# Tuning a helical minibinder against a YpoC-like protein

Target, a YpoC-like domain-containing protein from Litchfieldia salsa: MLEQETKFKIPSDFFHPLFFSCDANHLLKIEPDIKETLKSSPFIFDIAFISSHTDVLKPWEEQSTFFPLLMELWNDEKKELNALFKIRDRKKVKARMIKALGYYVQFLNWSNGQAVRELKNWQTSISNLNNKPINAVERLEFIIVKPDQYHSFIQLSQLFEESVKQYYKKLALRKK

Starting binder, 63 residues: NIIEEIMEELKKIMSLLYKRIIKLAQESDDEEYEEEIEEYLKILRIGYKIIEELEEIEEEEEQ

This is the structural model for those sequences.
Amino acid sequence: MLEQETKFKIPSDFFHPLFFSCDANHLLKIEPDIKETLKSSPFIFDIAFISSHTDVLKPWEEQSTFFPLLMELWNDEKKELNALFKIRDRKKVKARMIKALGYYVQFLNWSNGQAVRELKNWQTSISNLNNKPINAVERLEFIIVKPDQYHSFIQLSQLFEESVKQYYKKLALRKK
Amino acid sequence: NIIEEIMEELKKIMSLLYKRIIKLAQESDDEEYEEEIEEYLKILRIGYKIIEELEEIEEEEEQ
């Protein structure tokens, strides 16, 4: 396995003010624990794939492994966000919402059988997905414009619920 | 099919409501924004319920 430290440079197509500021130094690495990797290194599997690393897992091909872990991470964020909204800690809310939004964008792309290919032009990328909640682009933009508002957390929760429901309904139909 | 046409028009109306809420988020102070968007969000929740019910009707007709 990867015992050596592997640092991934952020491609310019992944620059986005919330996820990867072009002004900041970002270090992403794959850890032995998949859940900790997902938590600490957003989009790392997508970036590795786009960068032609062939020995890295492809979550869109390993959905049964990755999706339960994403759901656990999202559930943890929901609990933290509920607590943070009660004490009105807007800065911590924003940080948690950015992390949770990253989980959702990864889930949405991976459930469509593909990597997240970019964050720079995310509106077009999401618009082109075949399986997505209605008005997904507008609803995601509502979150991105003001991620520290309670209504953005509610919207993200609805998007997650709808996408998970779509995915498992589609999975059940394929097993018939 | 008229159910699909109705759902498509409803989705367009809901898209316009989101665009208005996004504009409010950018142009209003936090207090004014919070008071104004509650009614739009109620309307959007009704829209989603209608979509869900129309989808259920189509599924039942296919059976």
């Amino acid at each position: 396995m990867l015992e050596q430290e592997t640092k991934f440079k952020i491609p310019s197509d992944f620059f986005h003010p919330l996820f990867f500021s072009c002004d900041a130094n970002h270090l992403l690495k794959i850890e032995p624990d998949i859940k900790e990797t997902l938590k600490s290194s957003p989009f790392i599997f997508d970036i590795a794939f786009i960068s032609s690393h062939t020995d890295v897992l492809k979550p869109w091909e390993e959905q049964s492994t990755f999706f339960p872990l994403l759901m656990e991470l999202w559930n943890d964020e929901k609990k933290e966000l509920n607590a943070l909204f009660k004490i009105r800690d807007r800065k911590k809310v924003k940080a948690r919402m950015i992390k949770a939004l990253g989980y959702y964008v990864q889930f949405l792309n991976w459930s469509n059988g593909q990597a997240v290919r970019e964050l720079k032009n995310w509106q077009t990328s999401i618009s082109n997905l075949n399986n997505k909640p209605i008005n997904a682009v507008e609803r995601l933009e509502f979150i991105i414009v003001k991620p520290d508002q309670y209504h953005s957390f509610i919207q993200l929760s609805q998007l997650f619920e709808e996408s998970v429901k779509q995915y498992y309904k589609k999975l059940a139909l394929r097993k018939k | 099919n008229i159910i699909e046409e109705i759902m498509e028009e409803l989705k367009k109306i809901m898209s316009l409501l989101y665009k208005r809420i996004i504009k409010l988020a950018q142009e209003s102070d936090d207090e004014e924004y919070e008071e104004e968007i509650e009614e739009y969000l109620k309307i959007l929740r009704i829209g989603y319920k209608i979509i869900e019910e129309l989808e259920e009707i189509e599924e039942e007709e296919e059976q």

The site is mostly helical, with the target's hydrophobic Ile134 and Phe142 set among polar residues such as Glu138, Arg139, His151 and Glu162. Two binder helices lie across it, and the loop joining them approaches the target's Arg90 and Lys146. Every structure and every effect on binding described here comes from computer prediction, and none is measured.

Each mutant is made from, and compared with, the best design so far. Mutated positions always belong to the binder.

## The connecting loop and the charged face of the site

Asp29Glu lengthens a loop residue that has no stable contact with the target. Predicted binding is unchanged, and the starting design stays. Glu29 only grazes the target's Lys146, probably too lightly to matter.

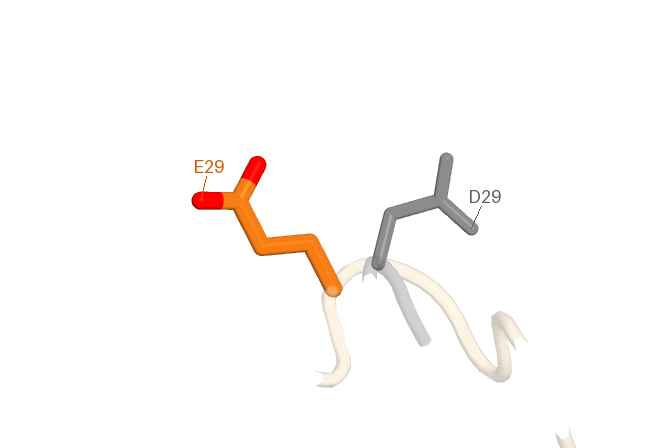
Asp29Glu, with no target residue near enough to draw; close-ups show the old side chain in gray, the new in orange and target residues in blue. Only one of the repeated predictions is pictured each time, with dashes for its possible hydrogen bonds; the description keeps to bonds found in a majority of the models.

Tyr48Lys replaces a helix 2 ring that rests on the target's Ile134 and Arg139 and hydrogen bonds to the latter. Predicted affinity increases, making this the best design so far. Lys48 still lies against Ile134 and forms a salt bridge with the target's Glu162, which apparently outweighs having a positive charge near Arg139. The shift also leaves the binder's Glu52 close to Glu162.

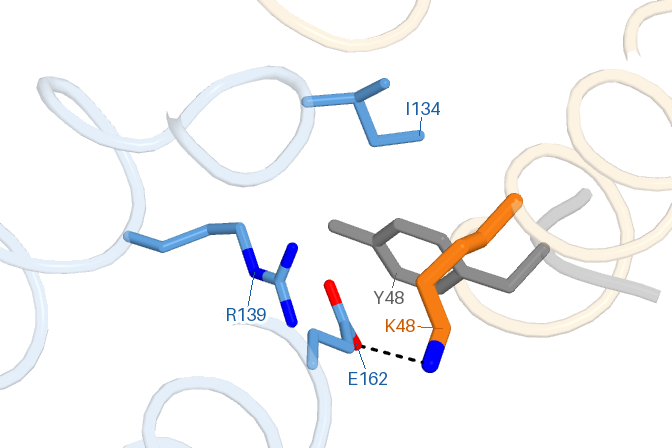
Tyr48Lys with the target's Ile134, Arg139 and Glu162.

Ser15Ala removes a helix 1 hydroxyl that hydrogen bonds to the target's Glu138. The mutation is predicted to be neutral and is not kept. Ala15 still touches Glu138, so the hydrogen bond seems dispensable.

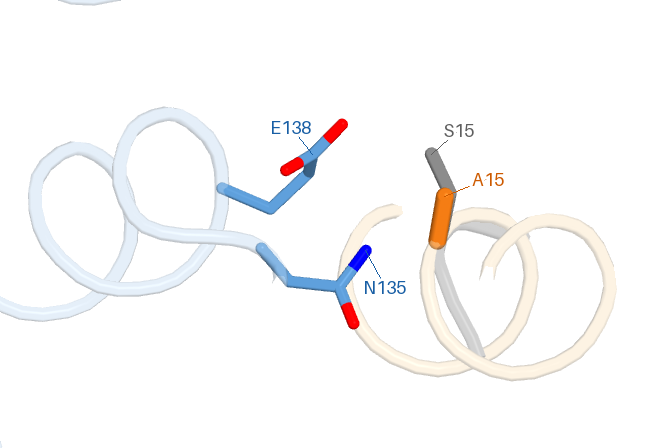
Ser15Ala with the target's Asn135 and Glu138.

Asp29Lys + Ile51Leu reverses a loop charge that now skims the target's Lys146 and reshapes a helix 2 residue resting on its Ile134. This mutant scores below the best design so far. Lys29 makes no lasting contact and Leu51 stays on Ile134, while the binder's Lys11 loses its hold on Ile134 and Asn135. Charge repulsion in the loop or altered packing could be responsible; the pair cannot be separated.

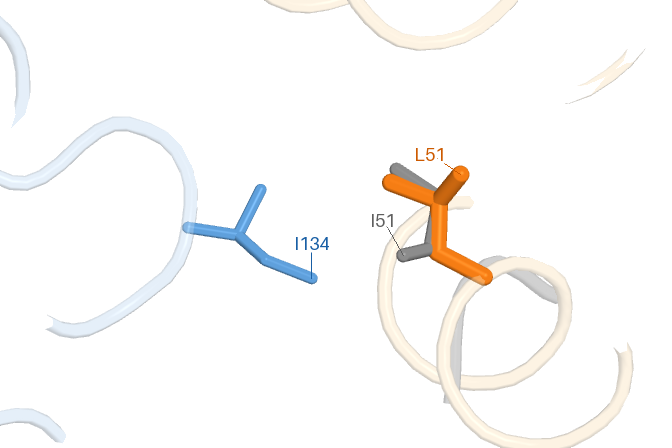
Ile51Leu with the target's Ile134.

Asp30Ser takes the charge off a loop residue that, in this design, only brushes the target's Lys146. Predicted binding is unchanged. Ser30 makes the same faint contact, suggesting there is little to lose here.

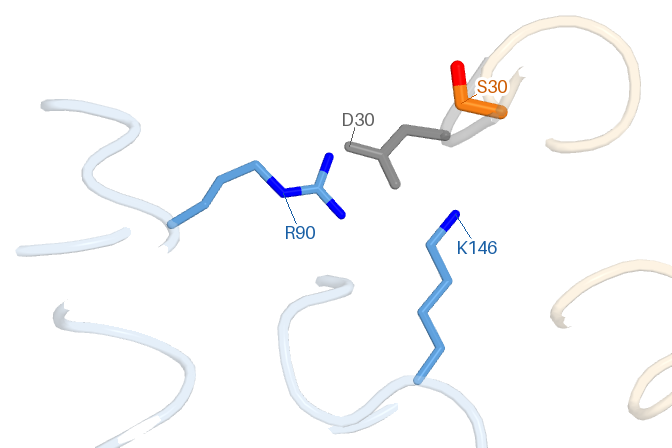
Asp30Ser with the target's Arg90 and Lys146.

## Along the two helices

Lys11Ala + Glu59Asp shortens two side chains. Lys11 lies on the target's Ile134 with a backbone hydrogen bond to Asn135, and Glu59 pairs with the target's Lys169. The combination is predicted to be neutral and is not adopted. All these contacts survive, so the extra length appears unnecessary.

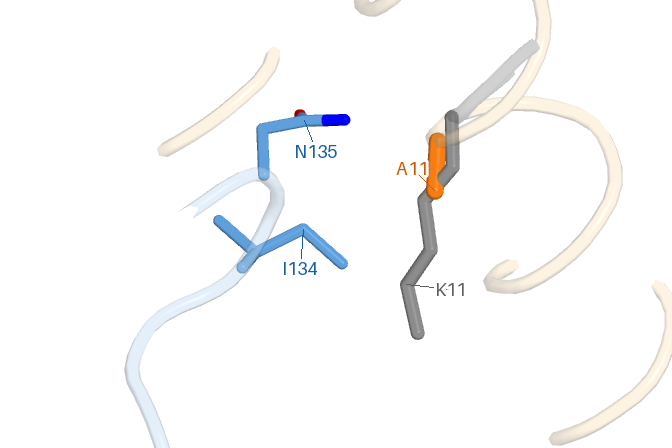
Lys11Ala with the target's Ile134 and Asn135.

Ile21Ala + Glu52Trp trims a helix 1 residue on the target's Phe142 and replaces the helix 2 acid beside its Glu162. Predicted binding is improved, and both mutations join Lys48 in the best design so far. Ala21 still meets Phe142, and Trp52 lies against Glu162. Elsewhere, the binder's Ser28 and Asp30 gain hydrogen bonds to Lys146, and Lys48 gains one to the target's Gln158. Relief of acid-acid repulsion and a closer fit over Phe142 are both plausible, and neither mutation can take the credit alone.

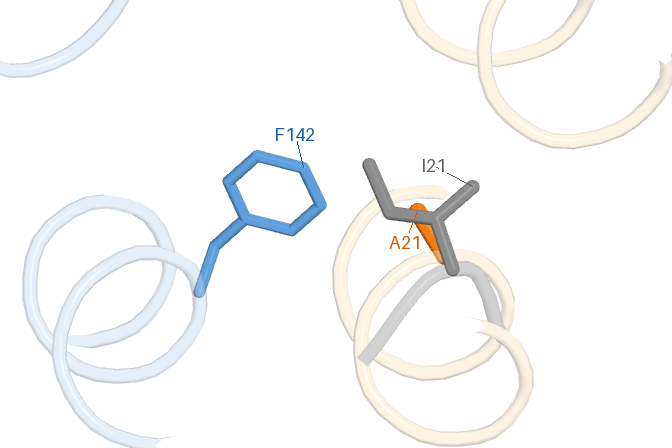
Ile21Ala with the target's Phe142.

Trp52Tyr puts a smaller aromatic in place of the ring on the target's Glu162. It scores about level, so Trp52 stays. Tyr52 keeps the packing and adds a hydrogen bond to Glu162, which suggests that either ring serves.

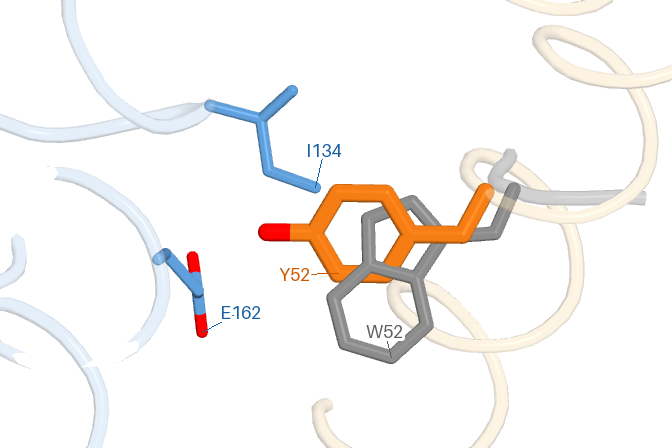
Trp52Tyr with the target's Ile134 and Glu162.

Tyr18Lys replaces the helix 1 ring that lies across the target's Asn135, Glu138 and Arg139. Predicted affinity decreases sharply. The binder can no longer be placed reliably, so there are no new contacts to interpret. A flexible lysine probably cannot supply the broad, flat surface of tyrosine, even with an acid nearby.

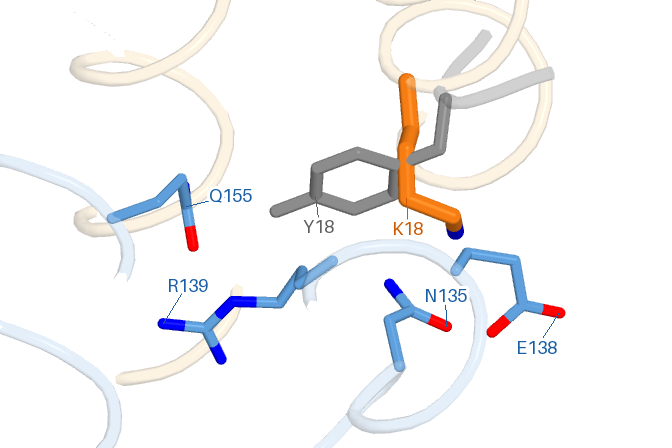
Tyr18Lys with the target's Asn135, Glu138, Arg139 and Gln155.

Tyr18Lys + Asp29Thr combines that same mutation with a change to the loop acid at the edge of the target's Lys146. The pair is predicted to be strongly deleterious. Again the binder's placement is uncertain. Tyr18Lys alone is enough to do this, and Thr29 offers no rescue.

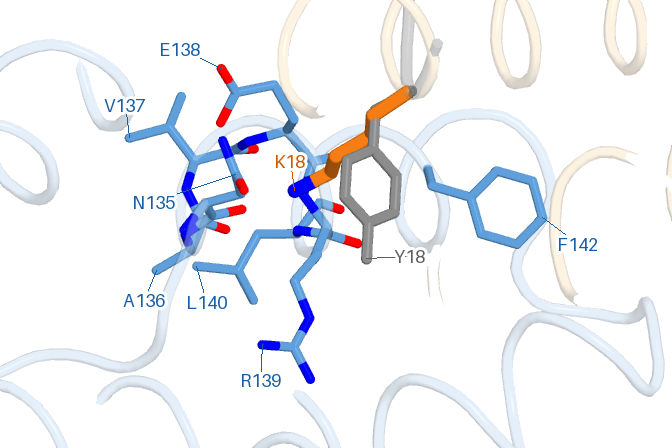
Tyr18Lys, with the mutant overlaid on the earlier design's pose, beside target residues Asn135 to Leu140 and Phe142.

Leu41Gly + Glu59Val removes a helix 2 side chain that sits on the target's Phe142 and His151, along with the acid paired with its Lys169. Predicted binding is reduced. Neither new residue holds a contact, and the loop's hydrogen bonds to Lys146 disappear. Glycine both removes hydrophobic surface and tends to destabilize helices, making it a likely cause, though Val59 may contribute.

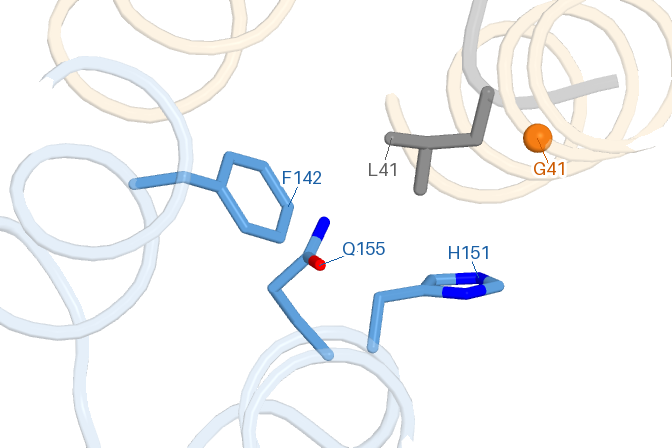
Leu41Gly with the target's Phe142, His151 and Gln155.

## The loop and the surface around Phe142

Asp30Asn neutralizes a residue that now has a salt bridge to the target's Arg90 and a backbone hydrogen bond to Lys146. The mutation is predicted to be neutral. Asn30 retains only a slight touch on Lys146, so those interactions seem to add little, in keeping with the serine result.

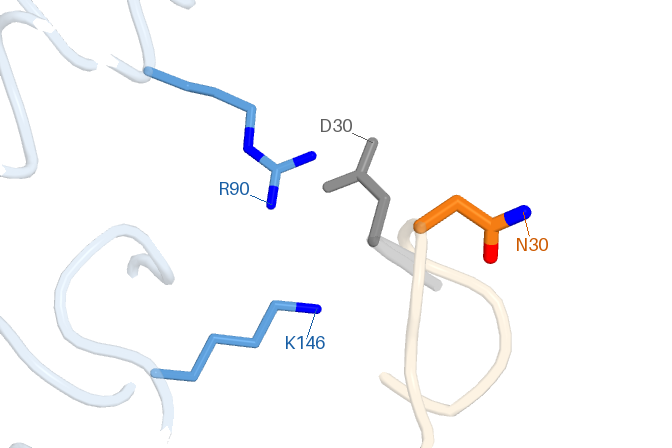
Asp30Asn with the target's Arg90 and Lys146.

Ile22Met swaps a branched helix 1 residue nestled among the target's Glu138, Glu141, Phe142 and Val145 for an unbranched one. This mutant scores far below the best design so far. Met22 keeps all but the Glu138 contact, a change too modest to explain the drop. Isoleucine's compact, rigid shape may be what matters.

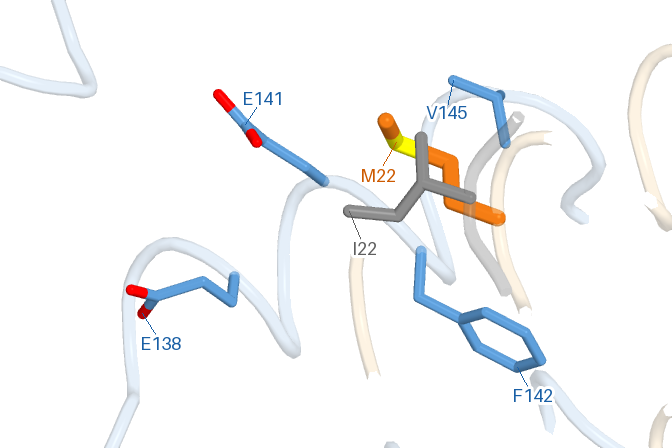
Ile22Met with the target's Glu138, Glu141, Phe142 and Val145.

Ser15Ala + Ala25Asn again removes the hydroxyl bonded to the target's Glu138, and enlarges a helix 1 residue loosely bordering its Phe142, Val145, Lys146 and Gln149. Predicted binding is unchanged, and neither mutation is kept. Asn25 settles against Lys146, while the binder's Ser28 loses its side-chain hydrogen bond there. This edge apparently has room for a somewhat larger polar residue.

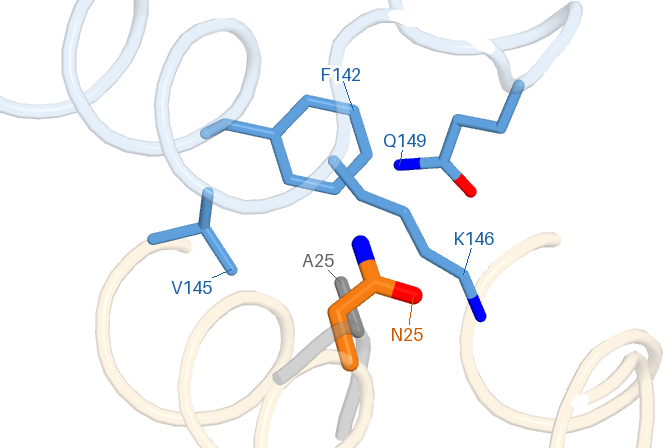
Ala25Asn with the target's Phe142, Val145, Lys146 and Gln149.

Ser28Glu + Ile37Ser changes a loop residue that hydrogen bonds to the target's Lys146 and a helix 2 residue resting on its Phe142 and His151. The pair is predicted to impair binding severely. Glu28 keeps only the backbone hydrogen bond, Ser37 scarcely reaches His151, and the binder's Ile22 slips off Glu138 and Val145. Since the previous mutant loses Ser28's side-chain bond without penalty, the missing Ile37 packing is the likelier cause, although it is not tested alone.

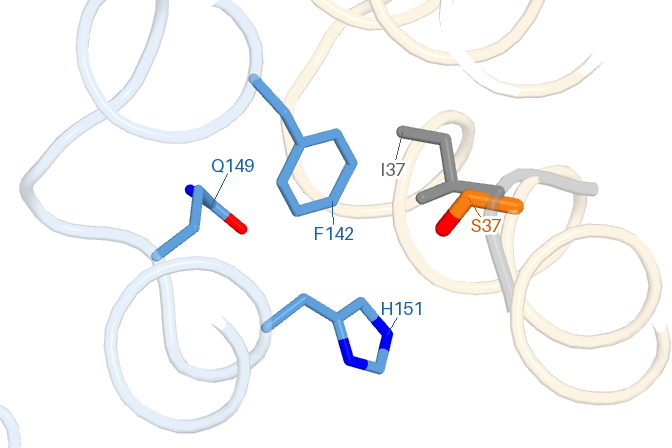
Ile37Ser with the target's Phe142, Gln149 and His151.

## Helix 2 beside Lys169 and Glu162

Glu59Asp, this time by itself, shortens the acid paired with the target's Lys169. It is predicted to be neutral. Here Asp59 loses the salt bridge, which implies that this peripheral pairing contributes little and points further toward Gly41 in the earlier double mutant.

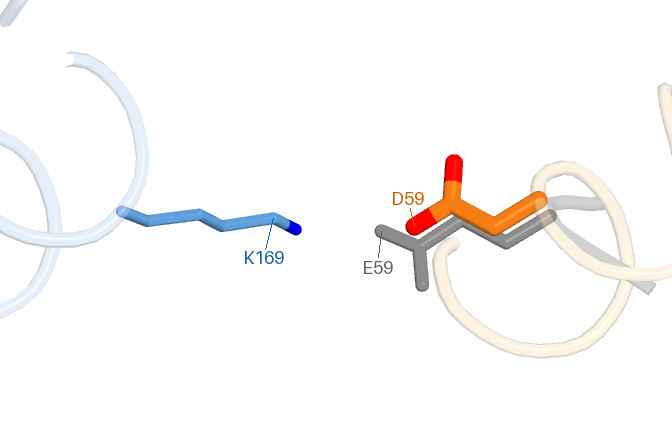
Glu59Asp with the target's Lys169.

Trp52Lys puts a positive charge in place of the ring against the target's Glu162. Predicted affinity decreases. Despite the complementary charge, Lys52 forms no stable contact. Glu162 already has the binder's Lys48 as a partner, and the tyrosine result likewise suggests that position 52 is better used for aromatic packing.

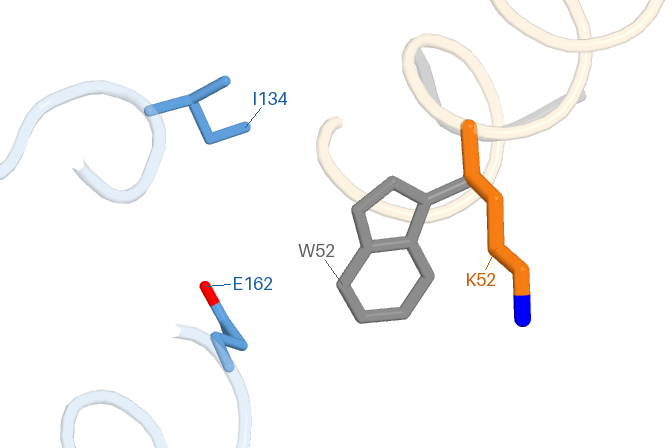
Trp52Lys with the target's Ile134 and Glu162.

## What the target wants from a binder

The best design overall is Ile21Ala + Tyr48Lys + Glu52Trp. It scores far above the starting binder, and its interface is predicted with confidence.

Its sequence: NIIEEIMEELKKIMSLLYKRAIKLAQESDDEEYEEEIEEYLKILRIGKKIIWELEEIEEEEEQ

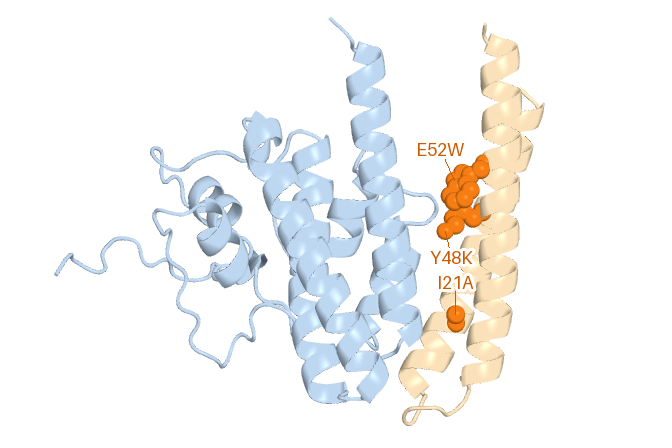
The whole complex, with the target in pale blue, the binder in pale orange and side chains that differ from the start as orange spheres.

On helix 1, the predictions favor tyrosine at position 18, across the target's Asn135, Glu138 and Arg139, and isoleucine at 22, against Phe142 and Val145. Alanine suffices at 21. On helix 2, they favor hydrophobic Ile37 and Leu41 over the target's Phe142 and His151, though that evidence comes from double mutants. Beside the target's Glu162, they favor lysine at 48 and tryptophan or tyrosine at 52.

The hydrogen bond from Ser15 and the salt bridges from Asp30 and Glu59 look optional, and position 11 tolerates alanine. The predictions argue against lysine at 18 or 52, methionine at 22, and probably an acid at 52 or very small residues at 37 and 41. For all its charged residues, this site appears to reward close packing around Tyr18 and the target's Phe142, supported by a well-placed salt bridge to Glu162.